Antibody Fv designs against a Bacteroidales AraC family transcriptional regulator

The target was an AraC family transcriptional regulator from a Bacteroidales bacterium, possibly a single domain of it.

Target sequence (residues cited without a prefix): MSQLIKQNTGKSVNEWIEDYVMLEAKALLKSTNMTIQQISDEMNFPSQSFFGKYFKRVKGISPREFKKT

Starting Fv (heavy chain H: and light chain L:, each numbered sequentially): VH: EVQLVESGPALVKPTQTLTLTCSFSGFSVSSSDAAISWIRQPPGKALEWLALILELSGSDYITYSSSLKTRLTISKDTSKSQVVLTMTNMDPVDTATYYCARIQGYGGPEKIVVQLWGRGTLVTVSS VL: QPVLTQPPSASGTPGQRVTISCSGSSSNSGRYSVSWYQQVPGTAPKLLIYGNSNRPSGVPDRFSGSKSATSASLAISGLQSEDEADYYCAALYFGISIYEVFGGGTKLTVL

Predicted structure:
Amino acid sequence: MSQLIKQNTGKSVNEWIEDYVMLEAKALLKSTNMTIQQISDEMNFPSQSFFGKYFKRVKGISPREFKKT
Amino acid sequence: EVQLVESGPALVKPTQTLTLTCSFSGFSVSSSDAAISWIRQPPGKALEWLALILELSGSDYITYSSSLKTRLTISKDTSKSQVVLTMTNMDPVDTATYYCARIQGYGGPEKIVVQLWGRGTLVTVSS
Amino acid sequence: QPVLTQPPSASGTPGQRVTISCSGSSSNSGRYSVSWYQQVPGTAPKLLIYGNSNRPSGVPDRFSGSKSATSASLAISGLQSEDEADYYCAALYFGISIYEVFGGGTKLTVL
């Protein structure tokens, strides 16, 4: 491991990136009229299906359900 | 000790598909530290980012260079500690040294940086 | 995806201070921090600066980085002949999506 990782306060690189990805996805869902397909494309996910499954795994509900809350 | 090694063909004919493998040791692709990118450099020219892959909550997060997105596919094989890049429809302008690299960072997402590079593999595209 | 612009060349004499600029597109919708790489021809790039101004262990303190609102800069003080190399700025952008960008590179000649 490099010395950059030695200064990590308990969060991995991937966990930091996931926090950011989820923050952006939630903002787009709540603050725009973009479709789920448009959000998936804009965020460069491989597909809408991939984005939906990923978001539900992390948040516990689908992107469509989250938008309604 | 963390190491990355690129492997693949040295010569590819125009229109063929290039497959490159990044093999690594000292960390796991399925671990939270297994963020990998691909970069290329044509002879005498600038570095060009191609793709990145990392695991988020058991799923792959993947992005591609916008100009090359339709030609690139990146995947990982955790059982072999490998990341694979495929690039379709090769052309002589794609002649370059191809690098894989590990992404690391501290203290926040904007401090994440490519830190560890493989030594690169030259791919020549010629008829 | 944004573009990072560097001058194609720079030069200095031993002992002098040289700066290399890196400017990004204002159309970038996200935030980023700048890294700098040194590349001796025929070798892989070596990280010099990350997070705008931090030096990894083993990089001399005569290499320094800074960032303003519209640009970033690498400074090399006490220029030495072994500093003759290509220098790239780079960023990992955190906007709507996550991707990397490299500058076009600057060839530094030590006279």

All structures and outcomes were computed, and none was measured by experiment.

Swapped into the starting design, H:G108S and L:G95E left predicted binding about the same. In CDR-H3, H:G108 had only grazed W16, and serine made no lasting contact. In CDR-L3, the new glutamate stayed at the fringe of E24. Neighboring L:F94 lost its backbone hydrogen bond to Y20 but gained contact with I17, perhaps an even trade. Neither substitution was kept.

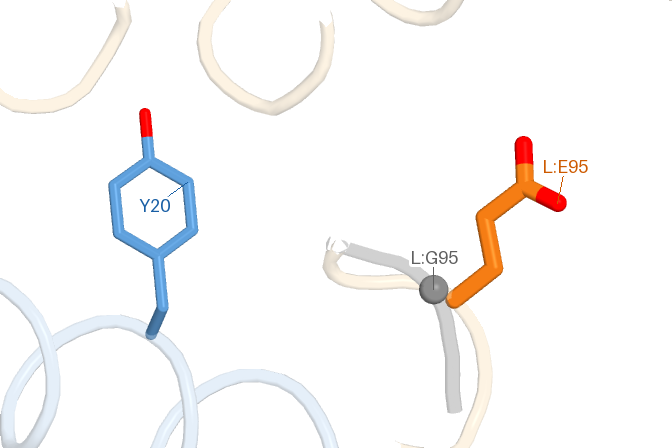
L:G95E near Y20, with the old side chain in gray, the new one in orange and target residues in blue. Only one of the repeated predictions is pictured each time, with dashes for its possible hydrogen bonds; the text follows the consensus of the predictions, so the two can differ.

Carrying H:S57T and L:S97G, the binder was essentially unchanged in predicted binding. Threonine in CDR-H2 preserved the serine's hydrogen bond to E18, added backbone hydrogen bonds to E18 and R57, and leaned against R57. Glycine in CDR-L3 gave up the packing against M43 and N44. Gain and loss may have cancelled, and the starting design remained the best so far.

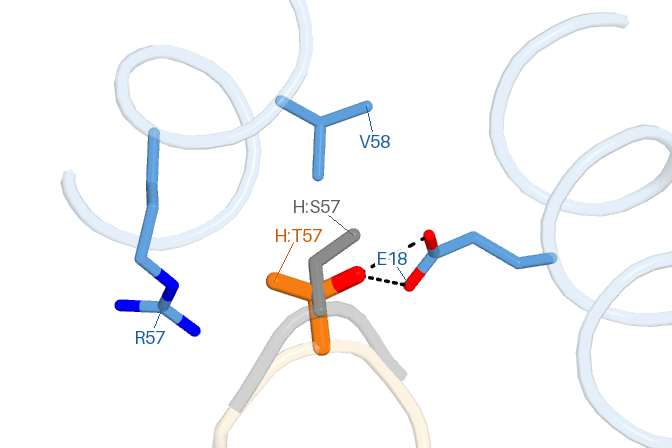
H:S57T with target E18, R57 and V58.

Applied to the starting design, H:L56M and H:S59I strongly favored binding in the model. Methionine retained the leucine's contacts with E18, V21 and Y54 while releasing N14 and I17. At H:59, also in CDR-H2, a hydrogen bond to R57 gave way to isoleucine lying against F50 and Y54. Covering these aromatic rings with a nonpolar side chain plausibly helped, although the substitutions were not tested separately. Both were carried forward.

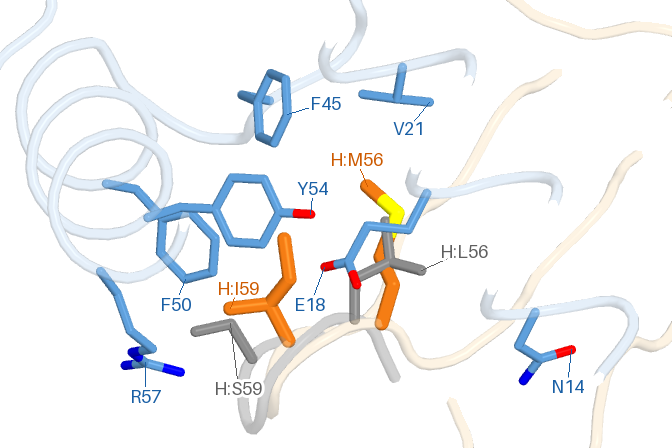
H:L56M and H:S59I among target N14, E18, V21, F45, F50, Y54 and R57.

H:A35T, L:Y50F and L:P56L yielded a binder predicted to grip less firmly than the best design so far. H:A35 in CDR-H1 had brushed V13 and N14, and threonine formed a hydrogen bond to N14. The light-chain positions, in the framework and CDR-L2, had no persistent target contact before or after. These contacts did not explain the decline, and all three substitutions were dropped.

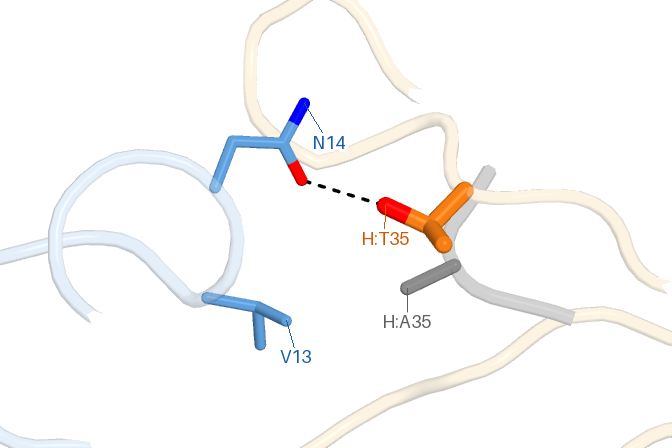
H:A35T beside target V13 and N14.

The design with H:I59A and H:I112S was predicted to bind more loosely than the best so far. Alanine no longer covered F50 and Y54, and serine in CDR-H3 abandoned the isoleucine's contact with I17. Each removed nonpolar bulk from a hydrophobic contact, which new contacts elsewhere with W16, M1 and I5 apparently could not offset. Both isoleucines stayed.

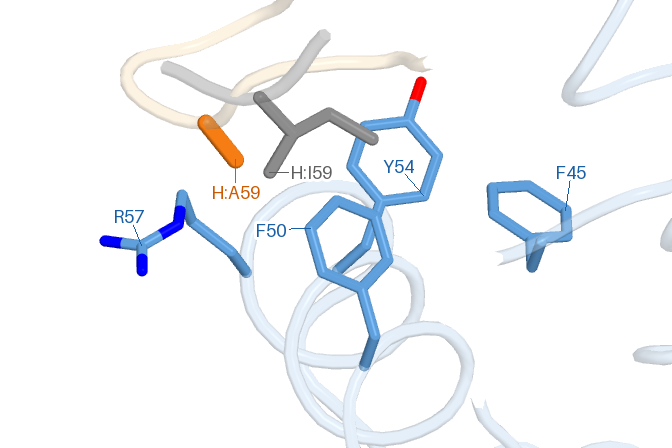
H:I59A with target F45, F50, Y54 and R57.

The verdict on H:L54P was greatly reduced predicted binding. The leucine in CDR-H2 had rested against N14 and I17, whereas the proline variant could not be placed reliably on the target. Proline restricts the backbone and lacks an amide hydrogen, so it may have distorted the loop as well as shortening its reach. Leucine was retained.

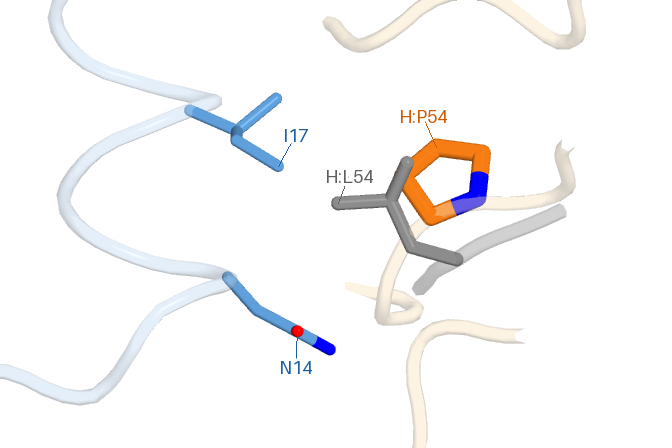
H:L54P, laid onto the earlier design's pose, near target N14 and I17.

Swapped into the best design so far, L:I98V boosted predicted binding. Isoleucine in CDR-L3 had touched I17 and Y20; the shorter valine kept only I17, and the binder shifted. Backbone hydrogen bonds from L:F94 and L:G95 to Y20 disappeared, as did contact between H:Y61 and V21. In exchange, the H:A34 backbone bonded to N14, H:G105 paired with the V13 backbone, and H:Y106 reached S12. The smaller side chain may have let the heavy chain seat better. It was carried forward.

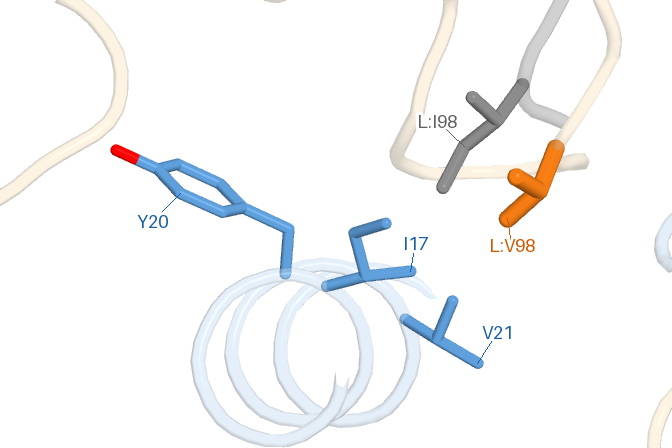
L:I98V with target I17, Y20 and V21.

Carrying H:L54F, the binder was severely impaired in predicted binding relative to the best design so far. Phenylalanine met N14 and I17 just as leucine had, and elsewhere L:R31 lost contact with Y20. That seemed too little to explain the drop, though a rigid ring may have fitted this spot poorly. The substitution was discarded.

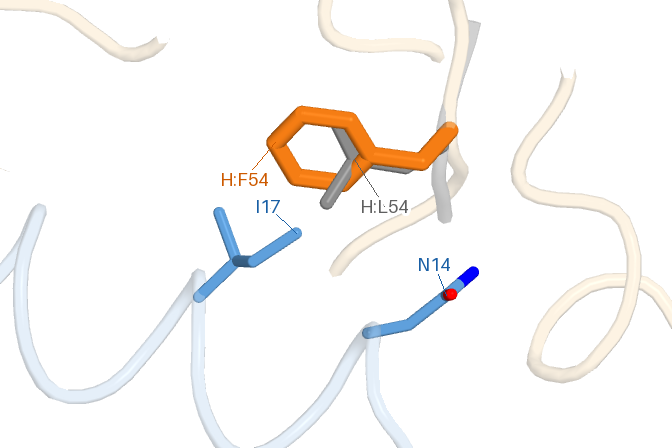
H:L54F against target N14 and I17.

Applied to the best design so far, H:G107F strongly disfavored binding in the model. The CDR-H3 glycine had skimmed T9, K11 and W16. Phenylalanine spread across K11, S12, V13 and W16 and made a backbone hydrogen bond with K11, but the pose moved. Other contacts formed with W16 and V21, while H:P109 and L:R31 left Y20 and H:Y106 left S12. The added bulk probably displaced a better overall fit, and glycine stayed.

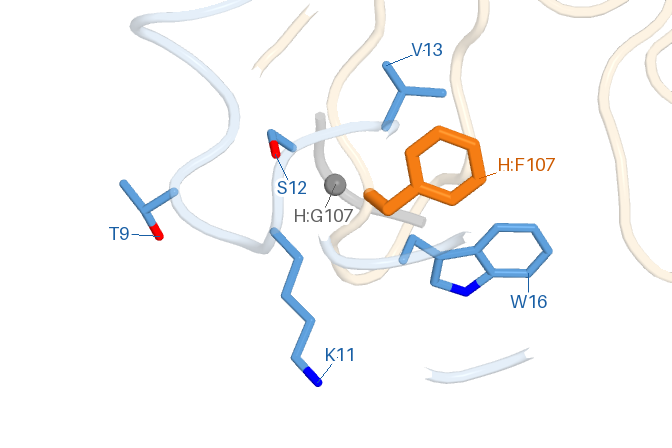
H:G107F with target T9, K11, S12, V13 and W16.

H:Y61H yielded a binder expected to grip far less firmly than the best design so far. The CDR-H2 tyrosine had lain against F45 and hydrogen-bonded to the M43 backbone. Histidine kept the F45 contact but not the bond, presumably because it was too short. The pairing of H:G105 with V13 and the H:Y106 contact with S12 also vanished, despite gains at I17 and R57. Tyrosine was kept.

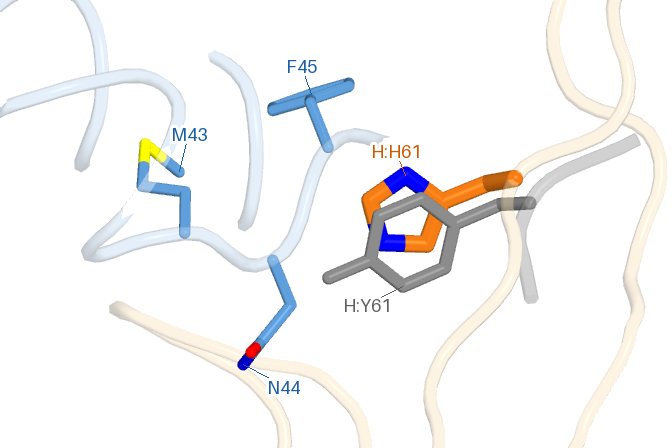
H:Y61H beside target M43, N44 and F45.

The design with H:G105M, L:G95N and L:I96Y was predicted to be much looser than the best so far, and had no dependable binding pose. Beforehand, H:G105 had paired with the V13 backbone, L:G95 had sat close to Y20, V21, E24 and M43, and L:I96 had contacted E24, E42 and M43. Every substitution enlarged a CDR3 residue near the target, so crowding was plausible, but none could be singled out. None was kept.

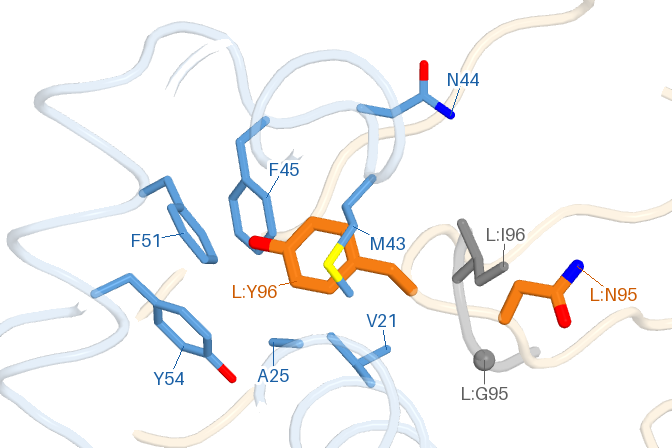
L:I96Y and L:G95N, laid onto the earlier design's pose, near target V21, M43, N44 and F45.

The verdict on H:A35V was improved predicted binding. Alanine had hardly reached N14, whereas valine settled against V13. This nonpolar contact apparently outweighed the loss of a salt bridge between L:R31 and E24. The similarly shaped threonine had bonded to N14 instead, though its accompanying substitutions and earlier background prevented a clean comparison. Valine was carried forward.

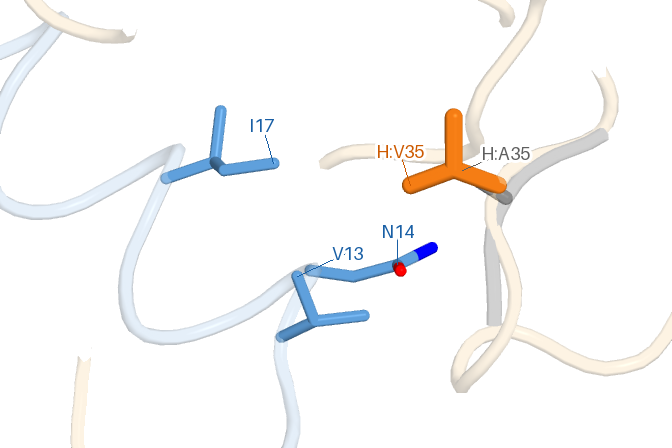
H:A35V with target V13, N14 and I17.

Swapped into the best design so far, H:L54Y and H:Y106I sharply impaired predicted binding. Tyrosine at H:54 touched I17 but lost N14, while isoleucine in CDR-H3 extended the old I5 contact to L4 and Q7. The binder shifted, breaking backbone hydrogen bonds from H:A34 to N14 and H:S57 to R57, and separating H:I59 from Y54. The earlier phenylalanine result made the ring at H:54 the likelier cause. Both substitutions were dropped.

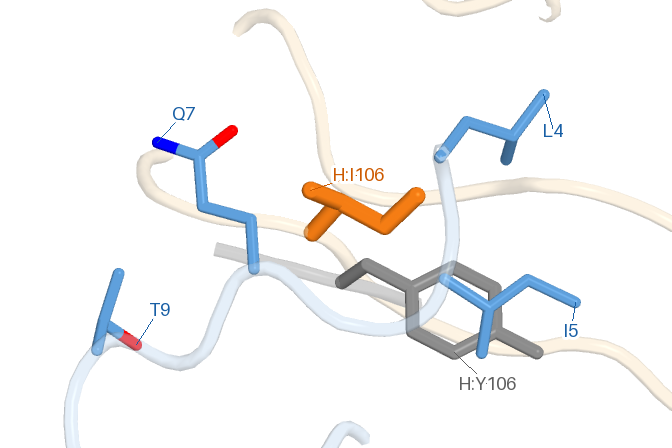
H:Y106I with target L4, I5, Q7 and T9.

Carrying H:I103W, H:Q115G and L:I96V, the binder was improved in predicted binding over the best design so far. In CDR-H3, H:I103 had scarcely met V13, but tryptophan covered both V13 and I17. H:115 had no stable target contact as either residue, and valine at L:96 kept E24 and E42 while releasing M43. The larger hydrophobic contact was the most evident explanation, though it was not isolated. All three were carried forward.

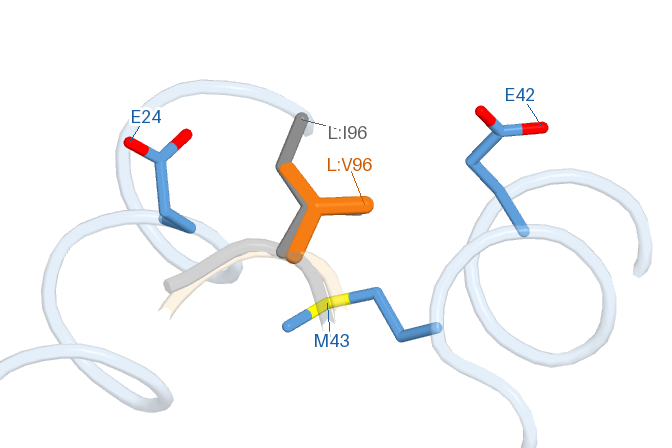
L:I96V with target E24, E42 and M43.

Applied to the best design so far, L:V98N strongly disfavored binding in the model. Valine had pressed against I17, which the polar asparagine only grazed. The heavy chain picked up contacts with I17, R57 and F50, but H:L54 lost N14, H:M56 lost V21, and H:Y61 lost its bond to M43. Together with the isoleucine comparison, this suggested that L:98 needed a small nonpolar side chain. Valine stayed.

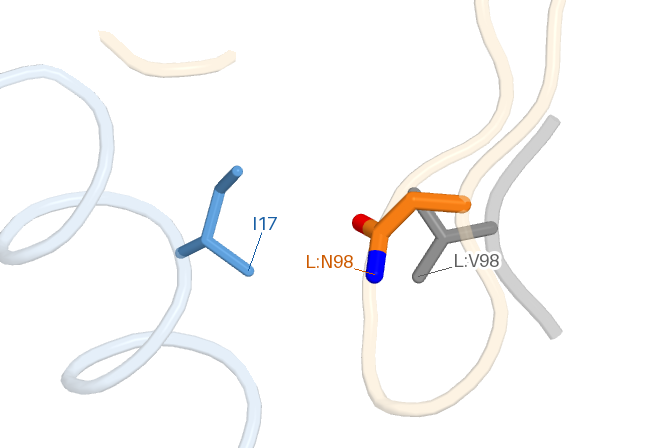
L:V98N at target I17, with the old binder laid onto the new pose.

H:M56W and L:S97Q yielded a binder predicted to grip less firmly than the best design so far. Tryptophan kept the methionine's contacts, added N14 and I17, and hydrogen-bonded to the N14 backbone. However, H:L54 lost those same two residues, and H:S57 lost its backbone bond to E18, so the ring may have displaced its neighbors. Glutamine exchanged the serine's hydrogen bond to N44 for one to the E42 backbone and lay along M43 and N44. Neither substitution was kept.

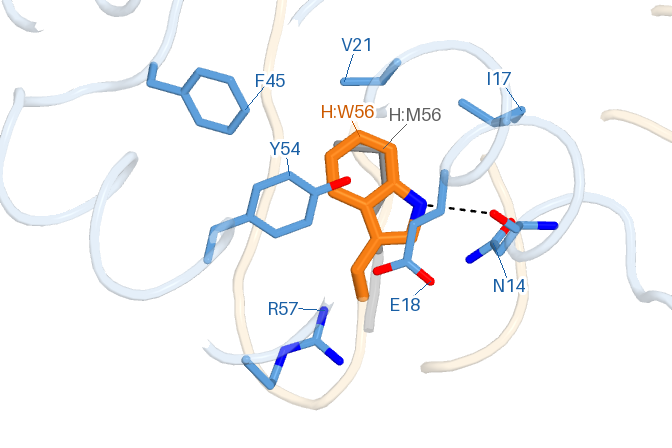
H:M56W among target N14, I17, E18, V21, F45, Y54 and R57.

The best design overall carried H:A35V, H:L56M, H:S59I, H:I103W, H:Q115G, L:I96V and L:I98V. It was predicted to bind far better than the start, with a confidently modelled interface.

Final Fv: VH: EVQLVESGPALVKPTQTLTLTCSFSGFSVSSSDAVISWIRQPPGKALEWLALILEMSGIDYITYSSSLKTRLTISKDTSKSQVVLTMTNMDPVDTATYYCARWQGYGGPEKIVVGLWGRGTLVTVSS VL: QPVLTQPPSASGTPGQRVTISCSGSSSNSGRYSVSWYQQVPGTAPKLLIYGNSNRPSGVPDRFSGSKSATSASLAISGLQSEDEADYYCAALYFGVSVYEVFGGGTKLTVL

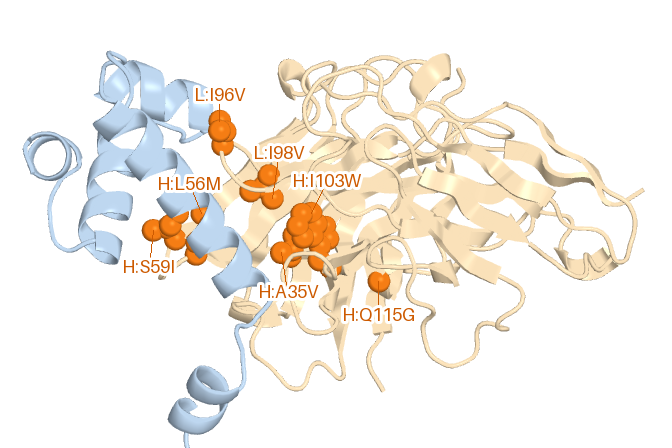
The final complex, with the target in pale blue, the binder in pale orange and side chains that differ from the start as orange spheres.

Overall, the predictions favored well-fitted nonpolar side chains over the target's helical face. V13 and I17 suited valine at H:35 and L:98, leucine at H:54 and, in combination with other substitutions, tryptophan at H:103. V21, F50 and Y54 suited the pairing of H:M56 and H:I59, while H:I112 met V13 and H:P109 and L:F94 covered Y20. Around these contacts, the favored design kept H:Y61 reaching F45 and the M43 backbone, serines at H:57 and L:97 bonding to E18 and N44, and backbone bonds to N14.

The predictions argued against proline or aromatic rings at H:54, bulk at H:107, histidine at H:61 and asparagine at L:98. Less directly, they argued against shrinking H:59 and H:112 together, jointly enlarging H:105, L:95 and L:96, or pairing tryptophan at H:56 with glutamine at L:97. Extra local contact was no guarantee of better predicted binding when neighboring residues lost theirs.